Client: My target is a KTSC domain-containing protein from Bacteroidota: MPSTVINKYYYKPELRILTIVYNSGSVYDYLDVPQEVFDEFRAAYSKGIFLNREIKPRFAYHKRS

The starting antibody Fv is: VH: QVQLVQSGAEVKKPGSSVKVSCKASGGSISSFYVSWVRQAPGQGLEWMGWILPSSGRTNYAQKFQGRVIITADESSNTAYMELNSLKSEDTAVYYCAKLELQIEDYEDLVVLFYEDIWGQGTMVTVSS VL: DIVLTQTPLSLPVSLGDQASISCRSSQSLLYGDGNNSLHWYLQKPGQSPKLLIYKASNRASGVPDRFSGSGSGTDFTLKISRVEAEDLGVYFCSQHDYLKPGTFGAGTKLELK

Predicted complex (target, then binder):
Amino acid sequence: MPSTVINKYYYKPELRILTIVYNSGSVYDYLDVPQEVFDEFRAAYSKGIFLNREIKPRFAYHKRS
Amino acid sequence: QVQLVQSGAEVKKPGSSVKVSCKASGGSISSFYVSWVRQAPGQGLEWMGWILPSSGRTNYAQKFQGRVIITADESSNTAYMELNSLKSEDTAVYYCAKLELQIEDYEDLVVLFYEDIWGQGTMVTVSS
Amino acid sequence: DIVLTQTPLSLPVSLGDQASISCRSSQSLLYGDGNNSLHWYLQKPGQSPKLLIYKASNRASGVPDRFSGSGSGTDFTLKISRVEAEDLGVYFCSQHDYLKPGTFGAGTKLELK
Repeated sequence: MPSTVINKYYYKPELRILTIVYNSGSVYDYLDVPQEVFDEFRAAYSKGIFLNREIKPRFAYHKRS
Repeated sequence: QVQLVQSGAEVKKPGSSVKVSCKASGGSISSFYVSWVRQAPGQGLEWMGWILPSSGRTNYAQKFQGRVIITADESSNTAYMELNSLKSEDTAVYYCAKLELQIEDYEDLVVLFYEDIWGQGTMVTVSS
Repeated sequence: DIVLTQTPLSLPVSLGDQASISCRSSQSLLYGDGNNSLHWYLQKPGQSPKLLIYKASNRASGVPDRFSGSGSGTDFTLKISRVEAEDLGVYFCSQHDYLKPGTFGAGTKLELK
């Protein structure tokens, strides 16, 4: 089971890609994430809960090896 | 393994439009980008554009901007490429392809593609 | 646009020959993790292109080990150690940056004689 504890995140507005780096070292790139969704994620009290509720169900992703 | 099957050959008149379909099997079209590439007889390959079906976001080569419309229907697992205002120069085999992602770095994120799986191609002939 | 220049455009061979095809990029295709985003395709007569080598040197599934890719940055090479009849066709190199148009080399036709 991969860790759900977010270590770092990066967002590239021109690419609309949100990168999540977990404490486990797993890296996920969420595709075509709008700026307004990223702004909500950045402002969220619990980024992990927001990710699970608002991002994972809505956006395709690329998992890095 | 994903497979891409395209619609059959078409003969069109100048000024008309063509819509080519690309049905995925062995995987969800929502999980990857779809690229469209064409090849005029005896010529090389020319990229036309791509779509991310899960969001509908597209990117078109400038040469085709305003004439090409790329769409996808998640429920039928099918992508489409429509080319309008056809000319004889548009006579070509049209391919769809699954784009595999190559993503590097974190802060200076680099997103690159390569065409992993190709459809069988659809010949479109434009003649008067 | 990134221009890919292939040489030669036509490569006549006898079966059993070694073959070497060059692809030169107008800008570096070497990216952050040391990977090169240069790919090779084979298009046999009457068929769609088929992935042969990805990321400069990785053979796609089912590709025989007589095919090898090498190079880095701007200069790349595809080699066939012993050409077989099934290897005849047109070889394309390609690259595709997410923010830029995908581009292909003009192709190298591998043909008998």

How does it sit?

Consultant: The structures and binding changes here are all predictions from a computational model, not measurements. Numbering runs sequentially along each chain, and residues not marked heavy or light are the target's.

Heavy CDR-H3 lies across the target's strands, touching Tyr10, Lys12, Ile17, Val21, Val27, Asp29, Leu31 and His62, and reaches Arg64 in a loop. Heavy Ser55 hydrogen-bonds to Asp32, heavy Arg57 forms a salt bridge with it, and light Tyr98 and light Leu99 rest against Leu15.

Client: The first step is heavy L101I+D105N+Y106I. Heavy Leu101 touches Leu31 and His62, heavy Asp105 has a backbone hydrogen bond with Arg64, and heavy Tyr106 covers Tyr10, Val21, Val27 and Arg64.

Consultant: The calculation favors it, so it becomes the working design. Heavy Ile101 keeps His62, heavy Asn105 keeps the hydrogen bond, and heavy Ile106 keeps Tyr10 and both valines. No new contact explains the gain, and no swap can take sole credit.

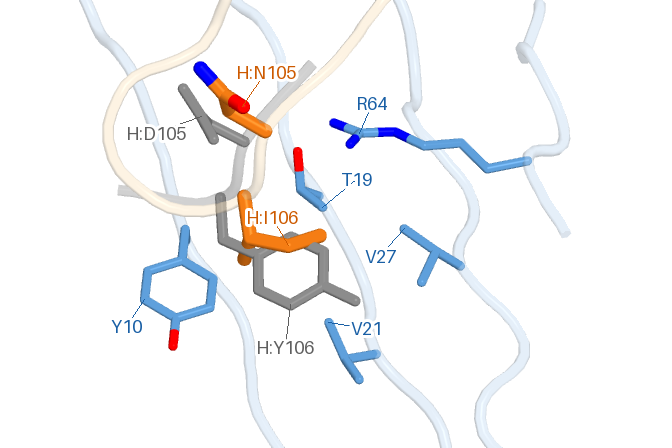
Heavy Y106I+D105N near Tyr10, Val21, Val27 and Arg64, with old side chains gray, new ones orange and target residues blue. In every panel, a dashed line is a polar contact in that particular model; the text counts only contacts that most of the models share.

Client: What about heavy I106L+L109H with light Y98F? Heavy Ile106 sits on that patch, heavy Leu109 touches Lys12, Leu15 and Ile17, and light Tyr98 hydrogen-bonds to Leu15's backbone.

Consultant: Predicted binding is far weaker, and no reliable pose emerges. Histidine brings polarity to a greasy surface and phenylalanine lacks tyrosine's hydroxyl, but any of the three could be responsible.

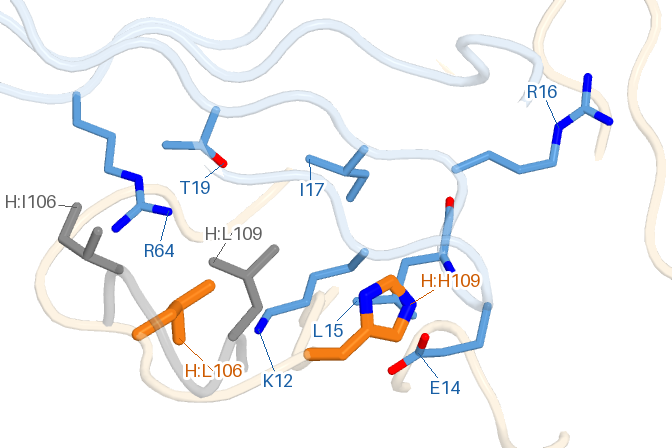
Heavy L109H+I106L overlaid on the earlier pose, near Lys12, Leu15 and Ile17.

Client: And heavy I101T alone? The isoleucine lies against His62.

Consultant: It comes out far behind in the prediction, with no dependable placement. Threonine is branched like isoleucine but smaller and polar, suggesting this position needs hydrocarbon bulk.

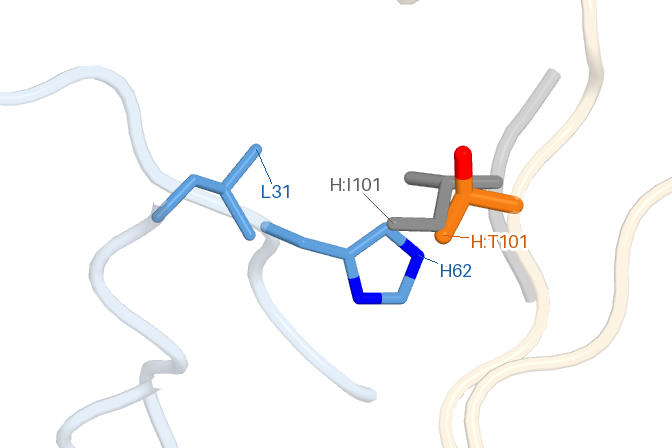
Heavy I101T beside Leu31 and His62.

Client: Heavy Glu104 only grazes Arg64. What does heavy E104D do?

Consultant: It is disfavored by the calculation. The aspartate still grazes Arg64, but neighboring heavy Ile103 loses its contact there. The shorter side chain may shift the loop.

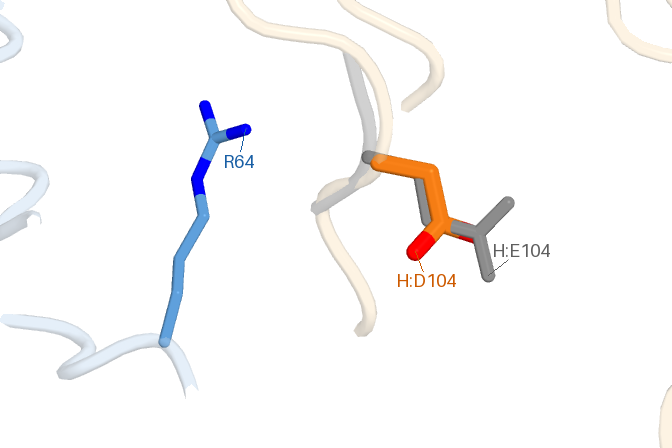
Heavy E104D beside Arg64.

Client: Take heavy L109P, replacing the leucine on Lys12, Leu15 and Ile17.

Consultant: Predicted binding is stronger, and the working design adopts it. Proline touches only Lys12, adding a backbone hydrogen bond with it. Heavy Asp108 gains a salt bridge to Lys12 and heavy Val111 meets Ile17, though heavy Ile106 leaves Val27. Proline's constrained backbone probably sets the loop in a shape that engages the lysine.

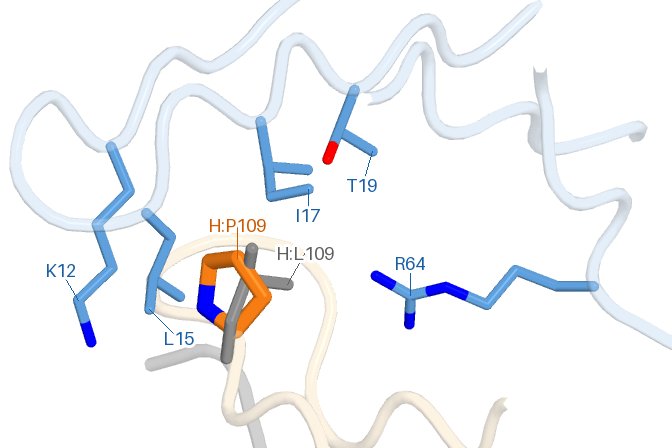
Heavy L109P near Lys12, Leu15 and Ile17.

Client: Heavy N105D restores the starting residue, where asparagine now has the backbone bond with Arg64. How does it fare?

Consultant: The calculation strongly disfavors it and finds no convincing pose. A neutral residue seems preferable in this acidic loop, even near an arginine. The starting design does dock with aspartate, so context probably matters.

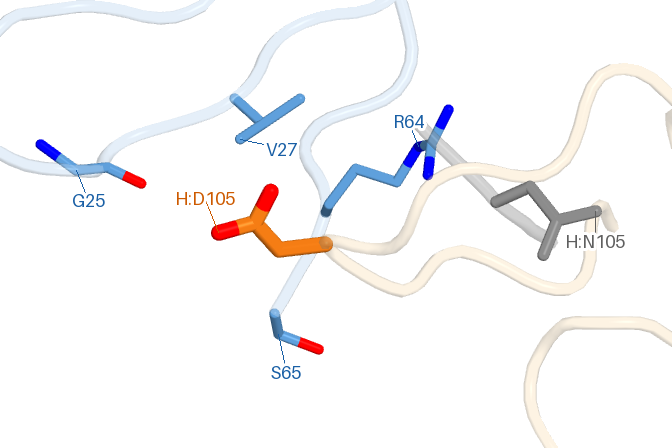
Heavy N105D overlaid on the earlier pose, near Val27 and Arg64.

Client: Consider heavy Y33V+I106L with light L99M. Heavy Tyr33 brushes Leu31, heavy Ile106 touches Tyr10, and light Leu99 touches Leu15.

Consultant: This falls far behind in the prediction, without a trustworthy pose. All three replacements are hydrophobic, so shape may be the issue. Heavy I106L has now appeared in two such combinations, but never alone.

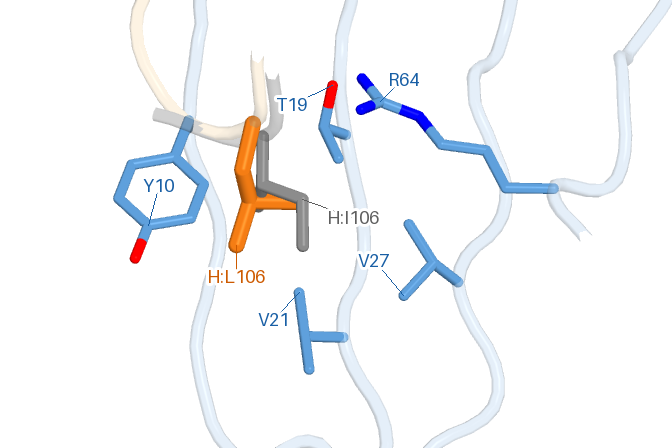
Heavy I106L near Tyr10, Val21 and Val27.

Client: How about heavy I101L+E104Y+V111I? Heavy Ile101 now touches Leu31 and His62, heavy Glu104 skims Arg64, and heavy Val111 touches Ile17.

Consultant: It comes out ahead in the prediction and becomes the working design. Heavy Leu101 keeps both partners and adds a backbone hydrogen bond with His62. The larger heavy Ile111 spans Leu15 and Ile17, while heavy Tyr104 still only skims Arg64. Heavy Ile103 gains Ile17, and heavy Ile106 regains Val27. Fuller hydrophobic packing is a plausible cause, though the swaps can't be separated.

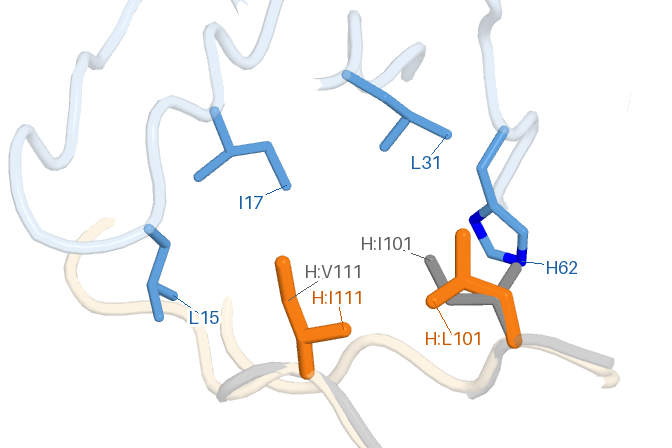
Heavy I101L+V111I among Leu15, Ile17, Leu31 and His62.

Client: Now heavy R57N+Q102V+E107G. Heavy Arg57 pairs with Asp32 and touches the like-charged Arg16, heavy Gln102 has no lasting contact, and heavy Glu107 lies on Tyr10.

Consultant: Predicted binding is weaker. Heavy Asn57 touches Asp32 without a salt bridge, heavy Val102 stays uninvolved, and heavy Gly107 hardly reaches Tyr10. The lost charge pair and packing probably outweigh any relief from repulsion with Arg16.

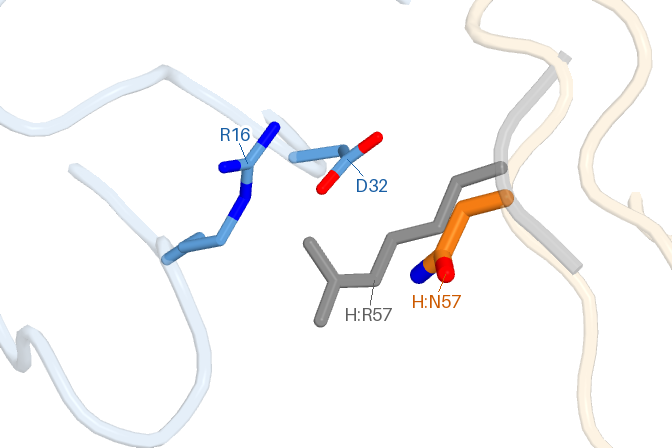
Heavy R57N near Arg16 and Asp32.

Client: What of heavy I103V+N105S+E107Q? Heavy Ile103 contacts Ile17, Asp29, His62 and Arg64, heavy Asn105 bonds to Arg64, and heavy Glu107 rests on Tyr10.

Consultant: The prediction is essentially level, so the working design stays. Each replacement keeps its predecessor's contacts. Apparently valine is large enough, serine supports the backbone bond, and packing on Tyr10 needs no charge.

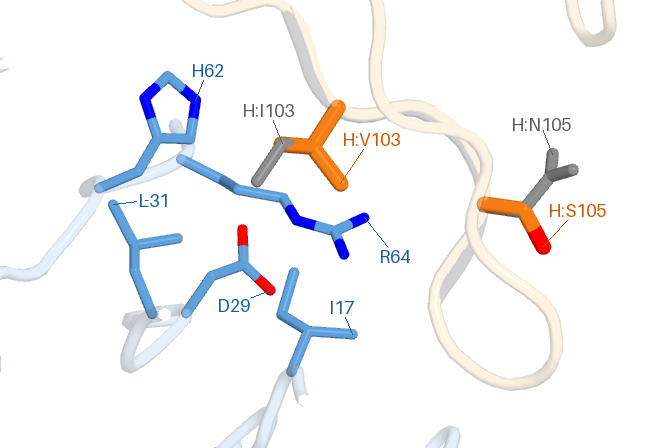
Heavy I103V+N105S near Ile17, Asp29, His62 and Arg64.

Client: Suppose heavy L52V+R57D+Y104Q. Heavy Leu52 touches Leu31, heavy Arg57 has its salt bridge to Asp32, and heavy Tyr104 grazes Arg64.

Consultant: It is heavily disfavored by the calculation, with no credible pose. An aspartate facing Asp32 would turn attraction into repulsion, and valine may fall short of Leu31, but neither effect is isolated.

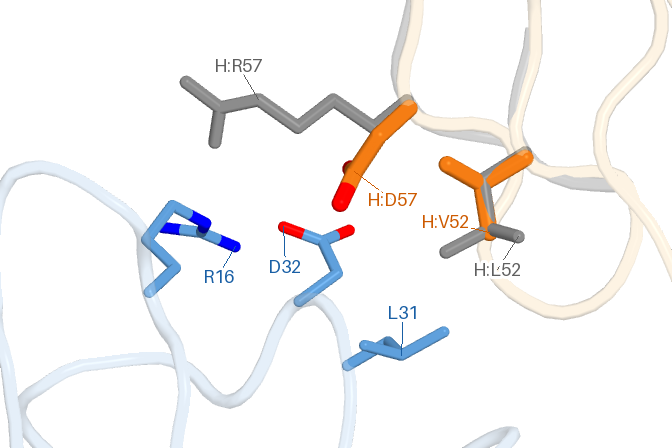
Heavy R57D+L52V overlaid on the earlier pose, near Arg16, Leu31 and Asp32.

Client: And heavy Y104F+E107G+P109K? Heavy Tyr104 brushes Arg64, heavy Glu107 touches Tyr10, and heavy Pro109 holds Lys12.

Consultant: Predicted binding is much weaker. Heavy Phe104 still brushes Arg64, and heavy Gly107 only skims Tyr10 and Lys12. Heavy Lys109 touches Ile17 and hydrogen-bonds to Thr19, giving up Lys12. Heavy Tyr33 gains Leu31, but heavy Ile103 loses Ile17 and heavy Arg57 loses Arg16. Adding glycine while removing proline may loosen the loop.

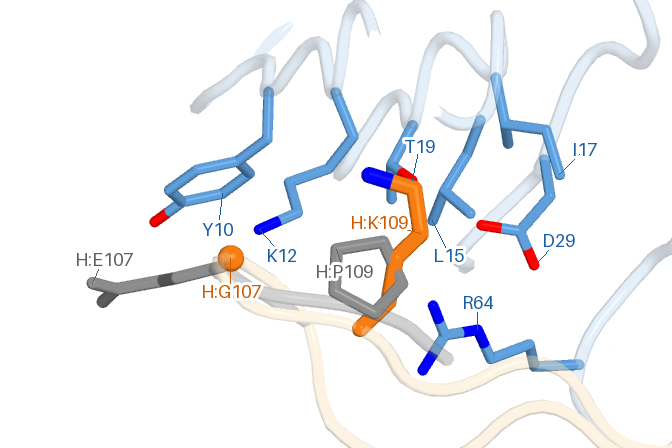
Heavy P109K+E107G near Tyr10, Lys12, Ile17 and Thr19.

Client: What does heavy P109L do alone, undoing the proline bonded to Lys12?

Consultant: It comes out behind in the prediction. Leucine again covers Lys12, Leu15 and Ile17, but the backbone bond and heavy Asp108's salt bridge disappear. Heavy Ile103 also loses Ile17, and heavy Arg57 loses Arg16. Loop shape appears to matter more here than side-chain coverage.

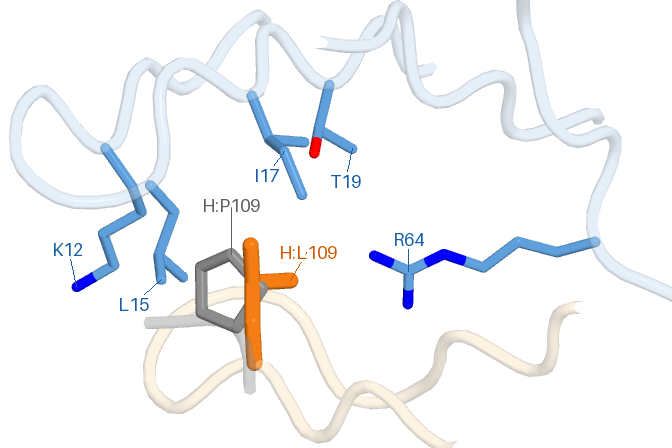
Heavy P109L near Lys12, Leu15 and Ile17.

Client: How does heavy Y104L+N105D+F113L fare? Heavy Tyr104 skims Arg64, heavy Asn105 bonds to it, and heavy Phe113 has no consistent target contact.

Consultant: The calculation disfavors it by a wide margin, and the pose is uncertain. Heavy N105D did the same alone earlier, so it is the likeliest cause.

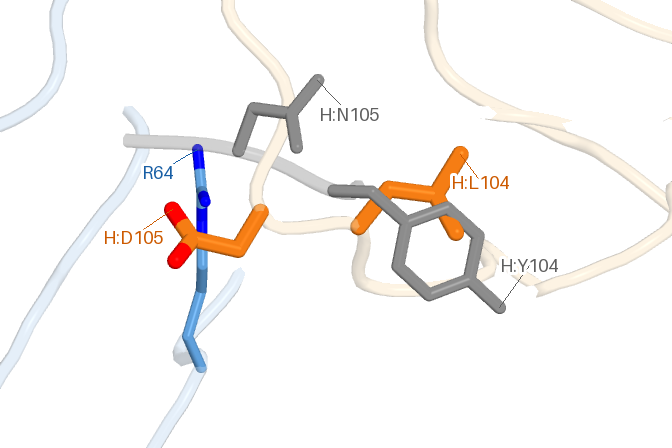
Heavy N105D+Y104L overlaid on the earlier pose, beside Arg64.

Client: Then heavy I106W+E107H with light Y98W? Heavy Ile106 touches Tyr10, Val27 and Arg64, heavy Glu107 touches Tyr10, and light Tyr98 touches Leu15.

Consultant: This lands far behind in the prediction. Heavy Trp106 touches Tyr10 and Val21 but misses Val27 and Arg64, while heavy His107 and light Trp98 keep their partners. Heavy Ile103 loses Ile17 and Arg64, and heavy Arg57 loses Arg16. The bulkier rings may push the loop out of place.

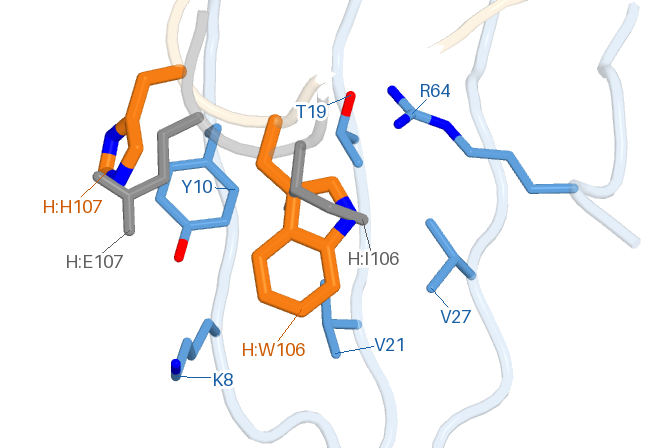
Heavy I106W+E107H near Tyr10, Val21, Val27 and Arg64.

Client: Which design is best overall?

Consultant: The working design from step eight, carrying heavy E104Y+D105N+Y106I+L109P+V111I, with heavy Leu101 restored. Its predicted binding is far stronger than the start's, with moderate confidence in the interface.

Its sequence is: VH: QVQLVQSGAEVKKPGSSVKVSCKASGGSISSFYVSWVRQAPGQGLEWMGWILPSSGRTNYAQKFQGRVIITADESSNTAYMELNSLKSEDTAVYYCAKLELQIYNIEDPVILFYEDIWGQGTMVTVSS VL: DIVLTQTPLSLPVSLGDQASISCRSSQSLLYGDGNNSLHWYLQKPGQSPKLLIYKASNRASGVPDRFSGSGSGTDFTLKISRVEAEDLGVYFCSQHDYLKPGTFGAGTKLELK

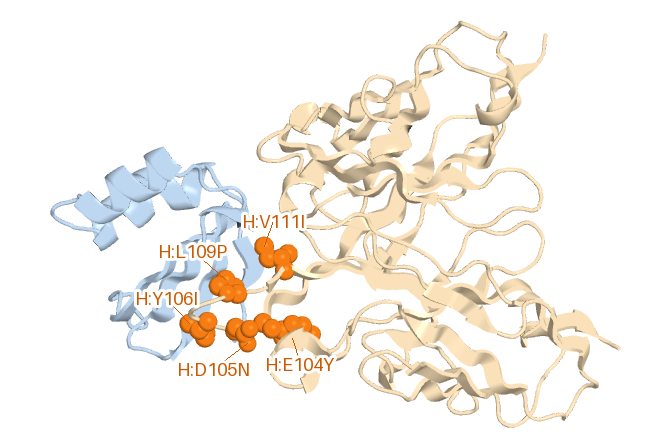
The whole final complex, target pale blue and binder pale orange, with side chains that differ from the start as orange spheres.

Client: So what does this target want?

Consultant: The predictions favor aliphatic side chains along its strands: heavy Leu101 on Leu31 and His62, isoleucine or valine at heavy 103, heavy Ile106 on Tyr10 and Val27, and heavy Ile111 on Leu15 and Ile17. They favor heavy Pro109 with heavy Asp108 engaging Lys12, and neutral asparagine or serine at heavy 105 beside Arg64. Heavy Arg57 on Asp32, glutamate or glutamine at heavy 107 on Tyr10, and light Tyr98 and light Leu99 on Leu15 complete the interface.

The clearest things to avoid are threonine at heavy 101, aspartate at heavy 104 or 105, and going back to leucine at heavy 109. Replacing heavy Arg57, glycine at heavy 107, and leucine or tryptophan at heavy 106 also look unfavorable, though that evidence comes only from combined swaps.